# Editing an antibody Fv against a bacterial superoxide dismutase

Target, a bacterial superoxide dismutase or possibly one domain of it: MKIIAIEKEFKDVDWSNKSDILEQEARHVHGLYISEYLREIYFTEDNNAVLIMECKSLEHAKEILDELPLVKAKLIKFKIMQLNPYSGYKRIIKKDNIQEK

Starting antibody Fv: VH: EVQLVQSGAEVKKPGESLKISCKASGYTSTSLEIGWVRQMPGKGLEWMGIIAIGSGTTRYSPSFQGQVTISADKSISTAYLQWSSLKASDTAMYYCARLRKYFFALAYWGQGTLVTVSS VL: DIQMTQSPSSLSASVGDRVTITCQASQDVSYWLNWYQQKPGKAPKLLIYDADNLFTGVPSRFSGSGSGTDFTLTISSLQPEDIATYYCQQSYDSSPKTFGQGTKVEIK

Computed backbone of the complex, before any changes:
Amino acid sequence: MKIIAIEKEFKDVDWSNKSDILEQEARHVHGLYISEYLREIYFTEDNNAVLIMECKSLEHAKEILDELPLVKAKLIKFKIMQLNPYSGYKRIIKKDNIQEK
Amino acid sequence: EVQLVQSGAEVKKPGESLKISCKASGYTSTSLEIGWVRQMPGKGLEWMGIIAIGSGTTRYSPSFQGQVTISADKSISTAYLQWSSLKASDTAMYYCARLRKYFFALAYWGQGTLVTVSS
Amino acid sequence: DIQMTQSPSSLSASVGDRVTITCQASQDVSYWLNWYQQKPGKAPKLLIYDADNLFTGVPSRFSGSGSGTDFTLTISSLQPEDIATYYCQQSYDSSPKTFGQGTKVEIK
């Protein structure tokens, strides 16, 4: 199941002293990438994280995200949604060029 | 777009008090952290301290601890820098800047407030 | 406190020259290092964050490198509008987030 997770901020967080936990966060994110639960990670212009994940379910994605150091410390949370594939490319492919499968 | 607008230039005498302001607007994040930077005439940039506007939590550079007060009014997204008794050595340009979370870079700067303290 | 030392304190170069400015931290700051440009009479502007990430809208002729204690800002081809003073700043420490003393860049 393909899932998008979008960072949501808590109010009134002081970020100025978080260099150590951010290094711990990066280690966990790397672990999720190596385990193939995390496919891609980006930041918005406001530095909110956007994660593209591959998980069994929305509940499984939540369990994985709840183990992140920043989430455990209640510095951030995530909004999660299932993603469906883009199917529009097949509209421009000629039938005679499509491999039989 | 993010904007930091500082209060106007000040001309003061030694021993007077002063409070200058930095108002933030145009941001979409729920966190707002404002750092204060001093630049004495012909000199470099000096870190003074930072405030998380929402919580009021402040962190001072040791050389400024007890010399100035950093405060905020959360309801108007405004940070303040305050002296109880100005010295001639306080003559400088004072900048506020917004800390970029996760990278701790000063991505957006106010226009500066020139403070002149002379007898 | 972490001390930041820039070299050189000033330089003069021709348009099109490659310009290199170094910054040394008194202790390991990992990648927590920023670069700023300040033109005369103006507020500083962020150029580079996290040692080597170009801030939005900054020309690609600017680049940063290094980690730990030794960092470099490079201008690949100096332009007339690059006349400014350049500052590094460590952001590892919660306070102070110390600046280097600055490097003044001039055109010959």
């Amino acid at each position: 199941m393909k899932i998008i997770a979008i960072e949501k901020e808590f109010k009134d967080v002081d970020w100025s002293n978080k260099s150590d936990i951010l290094e711990q966060e990066a280690r966990h994110v790397h672990g999720l990438y190596i385990s193939e639960y995390l496919r891609e990670i980006y930041f918005t212009e406001d530095n909110n994280a956007v994660l593209i994940m591959e998980c069994k379910s929305l509940e499984h994605a939540k369990e994985i995200l709840d183990e992140l150091p920043l989430v455990k410390a209640k510095l951030i949370k995530f909004k999660i949604m299932q993603l469906n594939p883009y199917s529009g490319y097949k509209r421009i492919i000629k039938k005679d060029n499509i491999q039989e499968k | 777009e993010v904007q930091l607008v500082q209060s106007g230039a000040e001309v003061k005498k030694p021993g007077e008090s002063l409070k200058i302001s930095c108002k933030a607007s145009g941001y979409t994040s729920t966190s707002l952290e404002i750092g204060w930077v001093r630049q004495m005439p012909g000199k470099g940039l000096e870190w003074m301290g930072i405030i998380a506007i929402g919580s009021g939590t402040t962190r001072y550079s040791p050389s400024f601890q007890g010399q100035v007060t950093i405060s905020a009014d959360k309801s108007i997204s405004t940070a303040y820098l305050q002296w109880s008794s100005l010295k001639a050595s306080d003559t400088a340009m004072y900048y506020c800047a917004r800390l970029r979370k996760y990278f701790f870079a000063l991505a957006y700067w106010g226009q500066g407030t020139l403070v002149t303290v002379s007898s | 406190d972490i001390q930041m030392t820039q070299s050189p304190s000033s330089l003069s170069a021709s348009v099109g020259d490659r310009v290199t400015i170094t910054c040394q931290a008194s202790q390991d700051v990992s990648y927590w290092l920023n670069w700023y440009q300040q033109k005369p009479g103006k507020a500083p502007k962020l150029l580079i964050y996290d040692a080597d990430n170009l801030f939005t809208g900054v020309p690609s002729r600017f680049s940063g490198s290094g980690s730990g204690t030794d960092f470099t800002l490079t201008i690949s081809s100096l332009q007339p509008e690059d006349i400014a003073t350049y500052y590094c700043q460590q952001s590892y420490d919660s306070s102070p987030k110390t600046f280097g003393q600055g490097t003044k860049v001039e055109i010959k």

## The site

The Fv covered an acidic loop running from Glu9 to Asn17, the helix from Ser19 to Glu23, and strand residues including Glu7, Phe43 and Asn47. The heavy chain met the loop and strands, while the light chain lay against the end of the loop and the helix.

Binder residues carry the prefix H: or L: and are numbered sequentially along each chain, without an antibody numbering scheme. Residues with no prefix belong to the target. All structures and effects on binding came from computational prediction, and none was measured. Each mutant was built on and compared with the best design so far, called the reference.

## CDR-L3 and CDR-H3 around the loop

L:Ser94Asn was predicted to leave binding about the same. The CDR-L3 serine already rested against Asn17, and asparagine kept that contact while adding a hydrogen bond to the Asn17 backbone. A new polar bond may only repay the cost of displacing water. The edit was not kept.

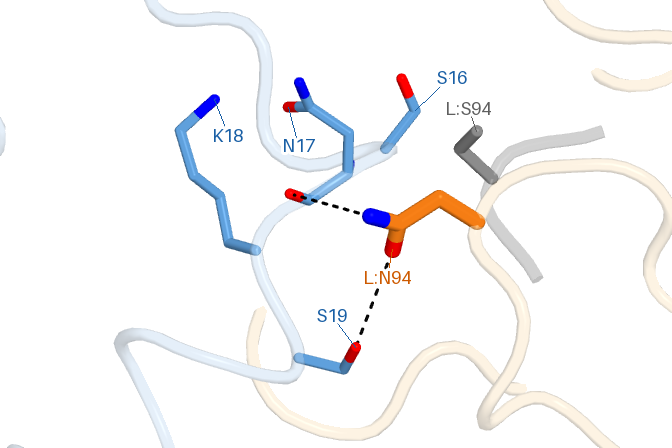
L:Ser94Asn beside Ser16, Asn17, Lys18 and Ser19, with the old side chain gray, the new one orange and target residues blue. Dashes in these pictures mark polar contacts in a single prediction; the text follows the consensus of the predictions, so the two can differ.

H:Ser31Val + H:Lys101His was expected to reduce affinity and was dropped. In CDR-H1, valine packed on Glu9 and Trp15, which serine had only grazed, and its backbone bonded to Glu9. In CDR-H3, histidine stayed against Trp15 and Asn47 but lost lysine's salt bridges to Glu7 and Glu9 and its hydrogen bond to Asn48. Histidine is shorter and mostly uncharged, a plausible cause, although the edits were not separated.

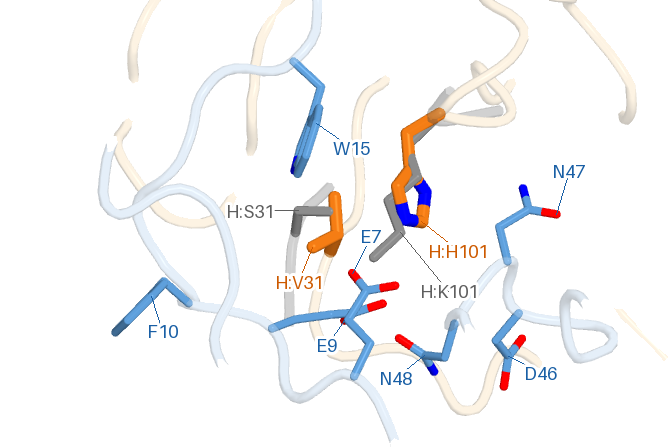
H:Ser31Val + H:Lys101His with Glu7, Glu9, Trp15, Asn47 and Asn48.

H:Phe104Leu + L:Ser95Asn was predicted to improve binding and became the reference. The CDR-H3 leucine retained the phenylalanine's packing on Trp15, Ser19 and Leu22, giving up only Lys18. Neither residue at L:95 made a lasting target contact. L:Trp32 and L:Lys97 gained packing on Glu23 and Ser16, while the H:Lys74 salt bridge to Asp12 disappeared. A smaller hydrophobic group may have let the light chain settle closer, but either edit could have been responsible.

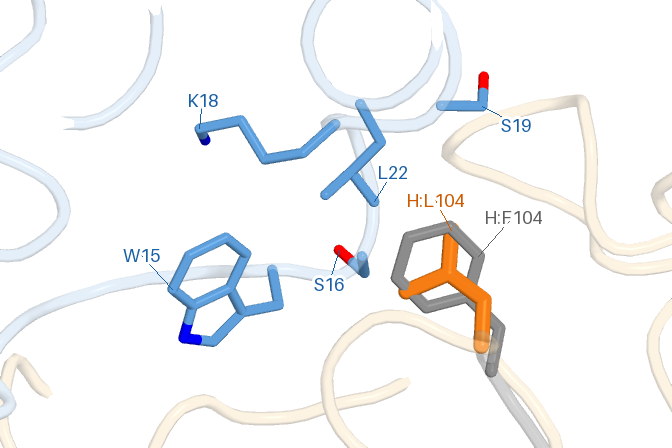
H:Phe104Leu among Trp15, Ser16, Lys18, Ser19 and Leu22.

For L:Tyr92Arg, the predicted effect was neutral, so the reference stood. This CDR-L3 tyrosine had packed on Asp20 and hydrogen-bonded to it, with its backbone bonded to Ser19. Arginine exchanged these contacts for a salt bridge to Glu23, apparently an even trade.

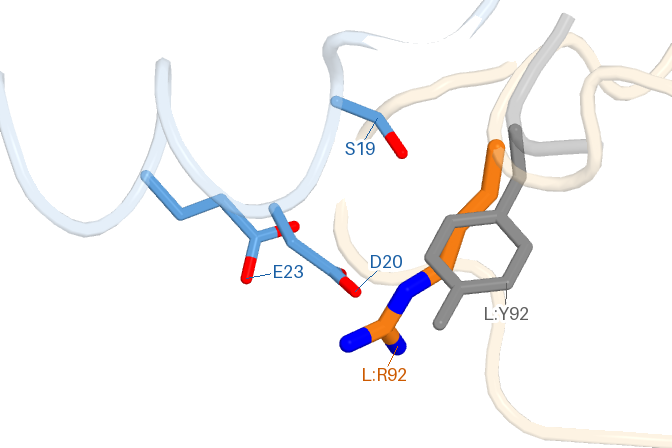
L:Tyr92Arg facing Ser19, Asp20 and Glu23.

## The heavy chain along Asp12 to Ser16

H:Ala52Gln + L:Ser91Thr was expected to enhance affinity, and both edits were carried forward. The CDR-H2 alanine had reached only Asp14. Glutamine lay along Asp12, Val13 and Asp14 and hydrogen-bonded to the Val13 backbone, a natural role for a long amide beside a loop. Threonine at L:91, like serine, hardly met Ser19. The contacts pointed to the glutamine, though it was never tested alone.

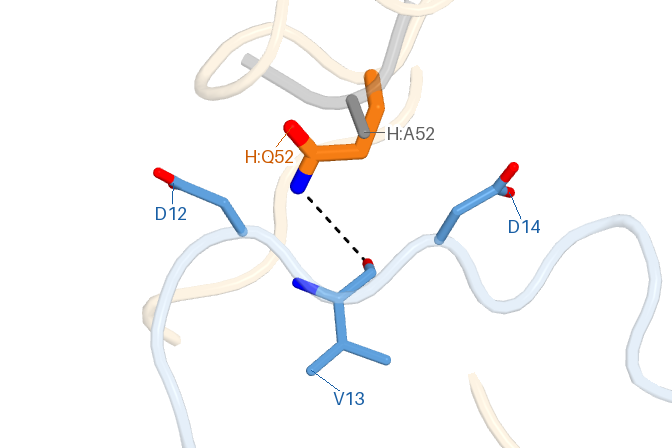
H:Ala52Gln alongside Asp12, Val13 and Asp14.

H:Glu33Ser + H:Gln52His was expected to be a weaker binder and was set aside. The CDR-H1 glutamate sat near the like charge of Asp14, but it also packed on Asp14 and Trp15 and bonded to the backbones of Trp15 and Ser16. Serine removed these contacts along with the repulsion. Histidine reproduced the glutamine's contacts, while elsewhere the H:Lys101 backbone lost its bond to Asn47.

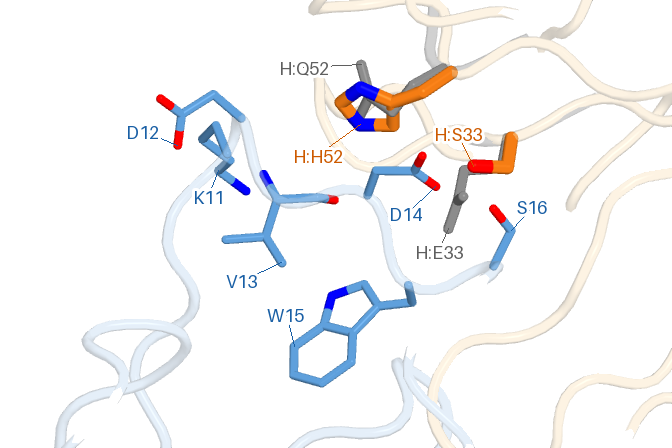
H:Glu33Ser + H:Gln52His with the loop from Lys11 to Ser16.

H:Glu33Ser + L:Tyr92Lys left predicted affinity essentially unchanged and was not adopted. Serine again gave up the glutamate's loop contacts, although H:Thr30 and H:Ser31 found new bonds to the Asp12 backbone. Lysine kept the backbone bond to Ser19 and formed salt bridges with Asp20 and Glu23. Either these gains offset a cost of the serine, or the serine cost little and H:Gln52His had hurt the previous mutant.

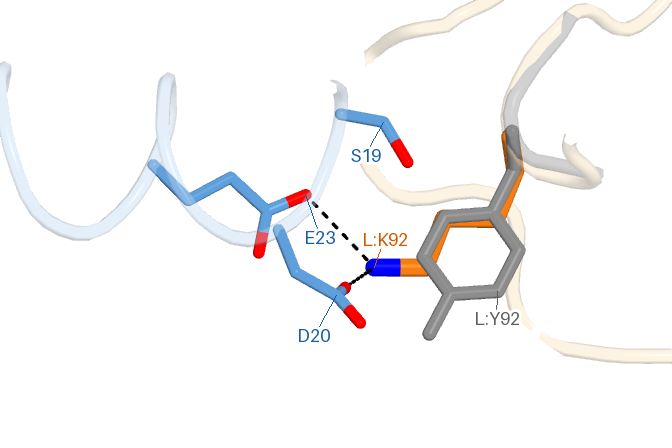
L:Tyr92Lys next to Ser19, Asp20 and Glu23.

## The hydrophobic patch and its surroundings

The predicted effect of H:Arg59Lys + H:Tyr102Trp was negligible, and neither edit was kept. In CDR-H2, lysine preserved the salt bridge to Asp14 and the hydrogen bond to Ser16 but no longer packed on Asn17. In CDR-H3, tryptophan retained tyrosine's bond to Glu7 and its packing on Leu22, Phe43 and Leu70. It traded Trp15 and Asn47 for Glu25, Ala49 and Ile76, so the patch seemed able to accommodate either ring.

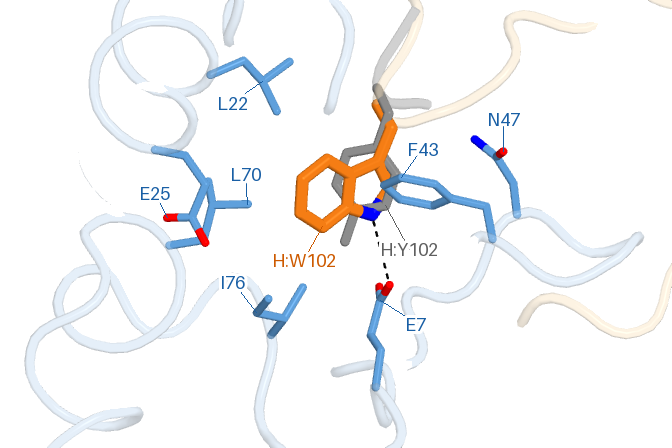
H:Tyr102Trp among Glu7, Leu22, Glu25, Phe43, Asn47, Leu70 and Ile76.

H:Ser29Tyr + L:Ser94Trp was predicted to impair binding and was discarded. The CDR-H1 serine had hydrogen-bonded to Glu9, whereas tyrosine found no stable partner. Its neighbours H:Thr30 and H:Ser31 also lost bonds to the target loop. At L:94, tryptophan packed on Ser16 and bonded to its backbone, replacing the contact with Asn17. Either bulky residue may have disturbed the fit.

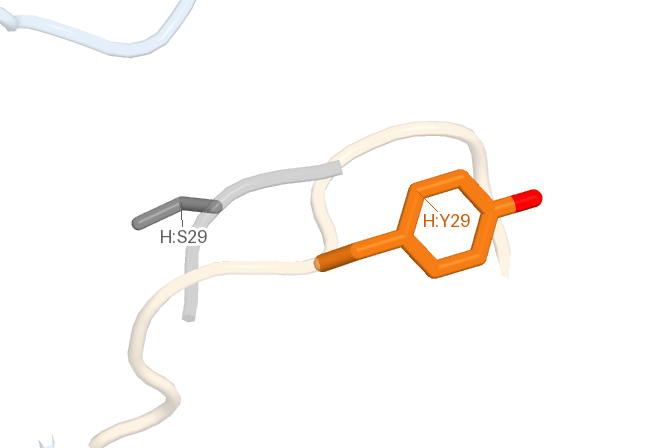
H:Ser29Tyr, with the old binder overlaid on the new pose and no target residue near enough to draw.

For H:Ser55Ala + H:Leu99Asn, the predicted effect was negative, leaving the reference in place. Position H:55 in CDR-H2 only brushed Asp12 before and after. The CDR-H3 leucine had packed on Ser16, while asparagine made only glancing contact there, and H:Gln52 lost its hold on Val13. Replacing a packed hydrophobic group with an amide that found no partner was the likelier cause.

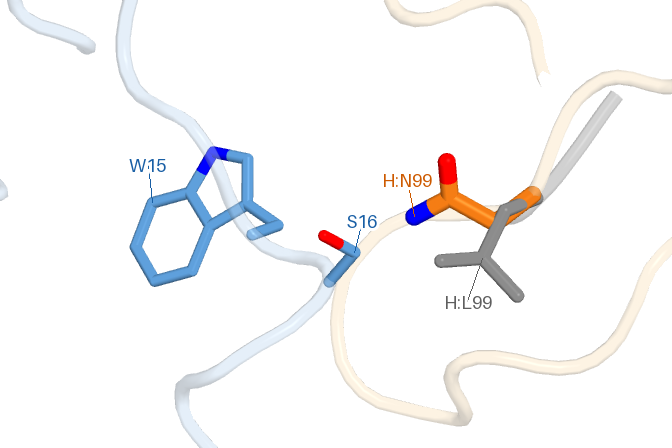
H:Leu99Asn near Trp15 and Ser16.

H:Ala105Ser was expected to be a stronger binder and became the reference. Neither residue at this CDR-H3 position made steady contact with the target. H:Phe103 gained packing on Phe43, but H:Arg100 lost hydrogen bonds to Glu45 and Asn47, and the H:Lys101 backbone lost its bond to Asn47. These contacts did not explain the result; an effect on the shape of CDR-H3 was one possibility.

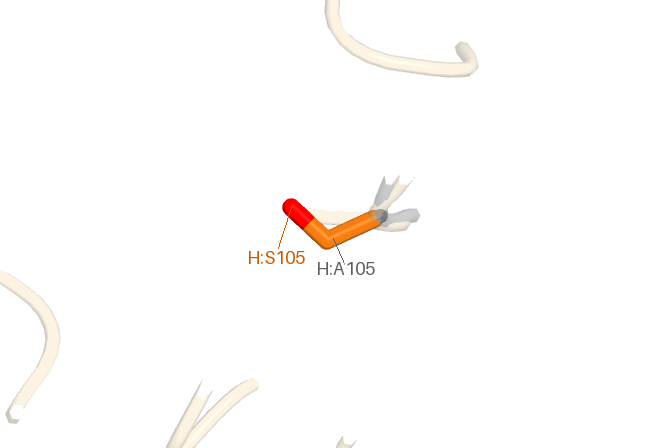
H:Ala105Ser, with no target residue close enough to be shown.

H:Phe103Tyr + L:Lys97Asn was expected to reduce affinity and was not retained. Tyrosine still packed on Asn47 but left Phe43, perhaps because its hydroxyl suited that nonpolar contact poorly. In CDR-L3, lysine had packed on Ser16 and bonded to its backbone, and the shorter asparagine did neither. Both edits removed contacts, so their shares were unclear.

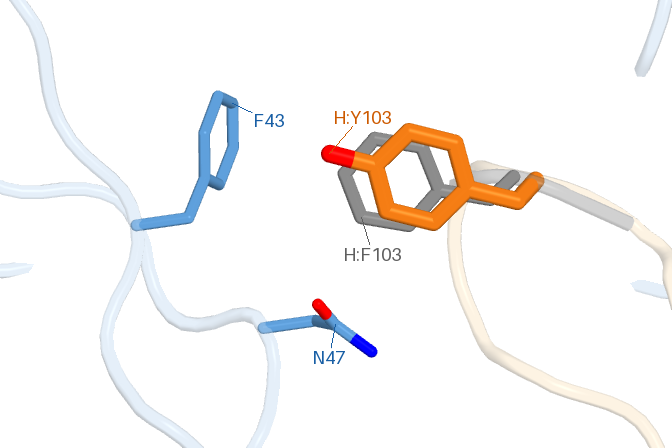
H:Phe103Tyr beside Phe43 and Asn47.

## The light chain and the Ser19 to Glu23 helix

L:Tyr92Arg, tried on the updated reference, was predicted to have no appreciable effect and was not kept. This time arginine preserved the backbone bond to Ser19 and formed a salt bridge with Asp20. That ion pair appeared to be worth about as much as the tyrosine's packing and hydrogen bond.

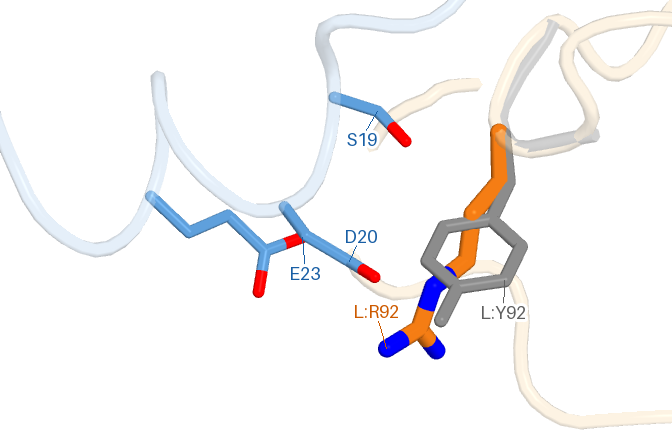
L:Tyr92Arg with Ser19, Asp20 and Glu23.

H:Ala107Gly + L:Tyr92Arg was expected to bind about as well as the reference, which stayed. Position H:107 in CDR-H3 had no steady target contact in either form. Arginine now bridged both Asp20 and Glu23, while L:Ser30 lost its hydrogen bond to Glu23. Competition for that acid and the cost of shedding water may have cancelled the added attraction.

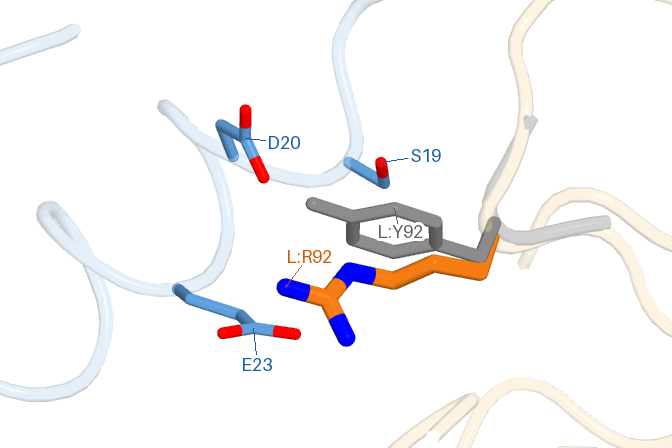
L:Tyr92Arg shown against Ser19, Asp20 and Glu23.

L:Trp32Tyr was predicted to impair binding and was dropped. The CDR-L1 tryptophan had covered Ser19, Leu22 and Glu23 and hydrogen-bonded to Glu23. Tyrosine held only Ser19, through packing and a bond to its backbone, and L:Tyr92 stopped packing on Asp20. This lone edit suggested that the broad indole was needed to span the helix surface.

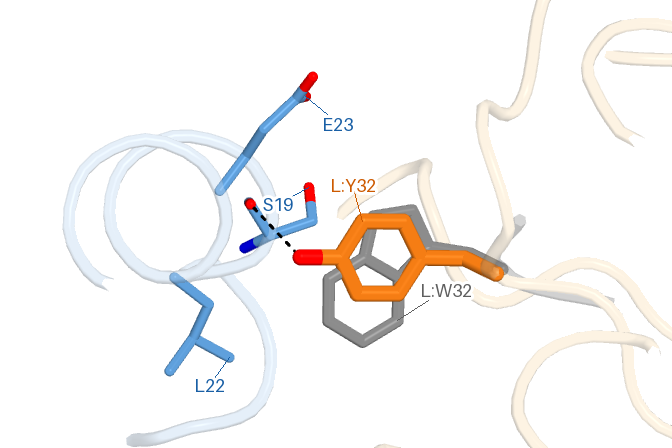
L:Trp32Tyr at Ser19, Leu22 and Glu23.

## The heavy chain at Glu7, Glu9 and Asp14

For H:Lys101Met, the predicted effect was strongly negative, and the lysine was retained. Methionine is similar in length and still packed on Trp15, as well as on Glu9. Without a charged tip, however, it lost the salt bridges to Glu7 and Glu9 and the bond to Asn48, and it also left Asn47. H:Thr30 and H:Gln52 lost bonds to the loop too. Together with the earlier histidine mutant, this implied that positive charge between the glutamates anchored the interface.

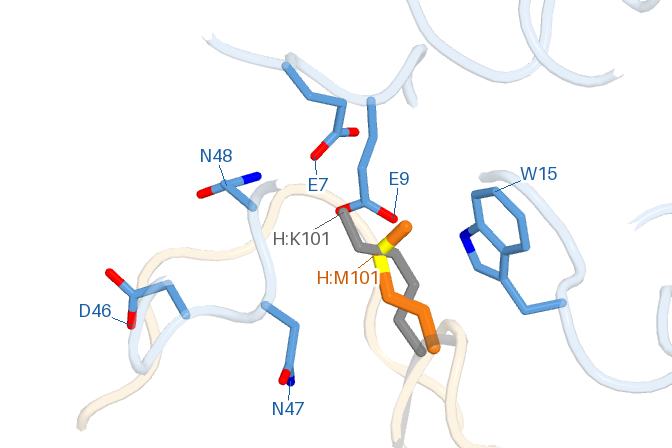
H:Lys101Met among Glu7, Glu9, Trp15, Asp46, Asn47 and Asn48.

H:Glu33Gln + L:Asn53Ser was predicted to make little difference to binding and was not taken forward. Glutamine replaced the repulsion from Asp14 with a hydrogen bond and kept the bond to the Trp15 backbone. However, it lost the Ser16 bond and the Trp15 packing, and H:Gln52 let go of Val13 and Asp14, which may have offset the benefit. L:53 in CDR-L2 made no lasting target contact.

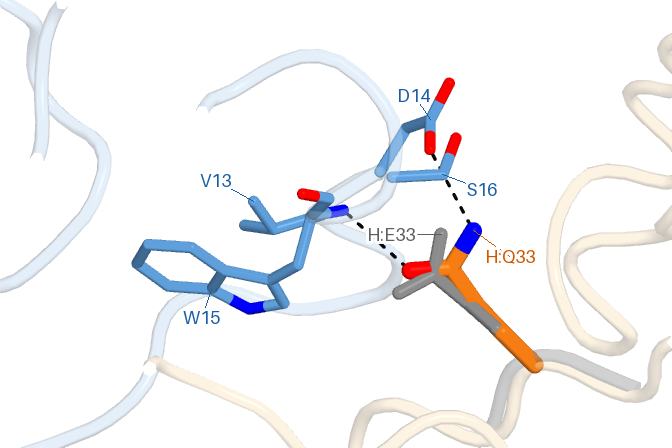
H:Glu33Gln beside Val13, Asp14, Trp15 and Ser16.

H:Ser29Arg + L:Tyr92Val was expected to be a weaker binder and was discarded. Despite its complementary charge, arginine scarcely reached Glu9 and lost the serine's hydrogen bond. H:Thr28 and H:Thr30 also lost bonds to Asp46 and Phe10. Valine gave up the tyrosine's bonds to Ser19 and Asp20, although L:Asp93 gained contacts with Asn17 and Lys18. Either edit could account for the predicted loss.

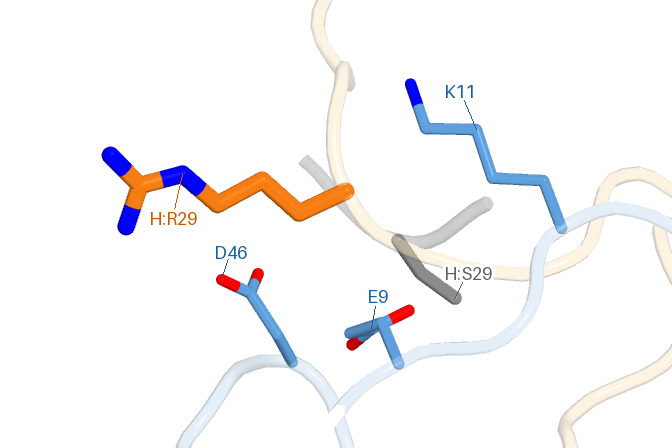
H:Ser29Arg near Glu9, Lys11 and Asp46.

## The resulting Fv

The best design carried H:Ala52Gln + H:Phe104Leu + H:Ala105Ser + L:Ser91Thr + L:Ser95Asn. It was predicted to bind far better than the starting Fv, and its interface was modelled with confidence.

Final sequences: VH: EVQLVQSGAEVKKPGESLKISCKASGYTSTSLEIGWVRQMPGKGLEWMGIIQIGSGTTRYSPSFQGQVTISADKSISTAYLQWSSLKASDTAMYYCARLRKYFLSLAYWGQGTLVTVSS VL: DIQMTQSPSSLSASVGDRVTITCQASQDVSYWLNWYQQKPGKAPKLLIYDADNLFTGVPSRFSGSGSGTDFTLTISSLQPEDIATYYCQQTYDSNPKTFGQGTKVEIK

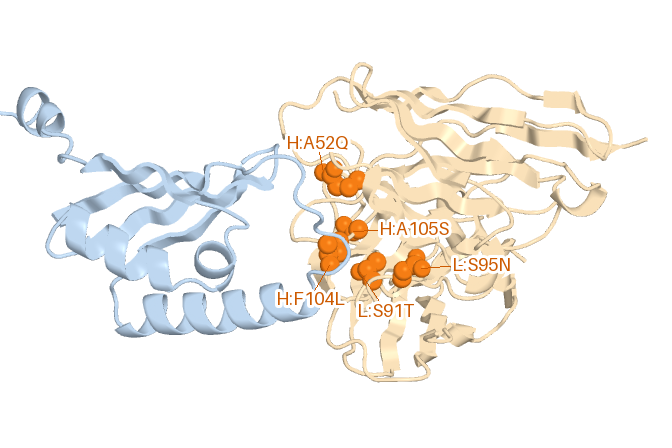
The whole final complex, with the target pale blue, the binder pale orange and side chains that differ from the start as orange spheres.

## What this target wants from a binder

The predictions most clearly favored lysine at H:101, between Glu7 and Glu9, and tryptophan at L:32, across Ser19, Leu22 and Glu23. Removing that charge or shrinking that ring was disfavored even as a single edit.

At the hydrophobic patch, the predictions supported tyrosine or tryptophan at H:102, phenylalanine at H:103 and leucine at H:104. Along the loop, they favored glutamine at H:52, a small hydrogen-bonding serine at H:29, and H:Leu99 and L:Lys97 against Ser16. A positive residue at H:59 paired with Asp14. These preferences rested on paired edits and were less certain. Serine at H:105 was favored on its own, apparently indirectly.

Charge matching alone was a poor guide. Arginine or lysine at L:92 added salt bridges without a predicted gain, and removing the acid at H:33 brought none in the combinations tried. The predictions argued against bulky residues at H:29, valine at L:92, and polar replacements that gave up existing packing, though each was tested alongside another edit.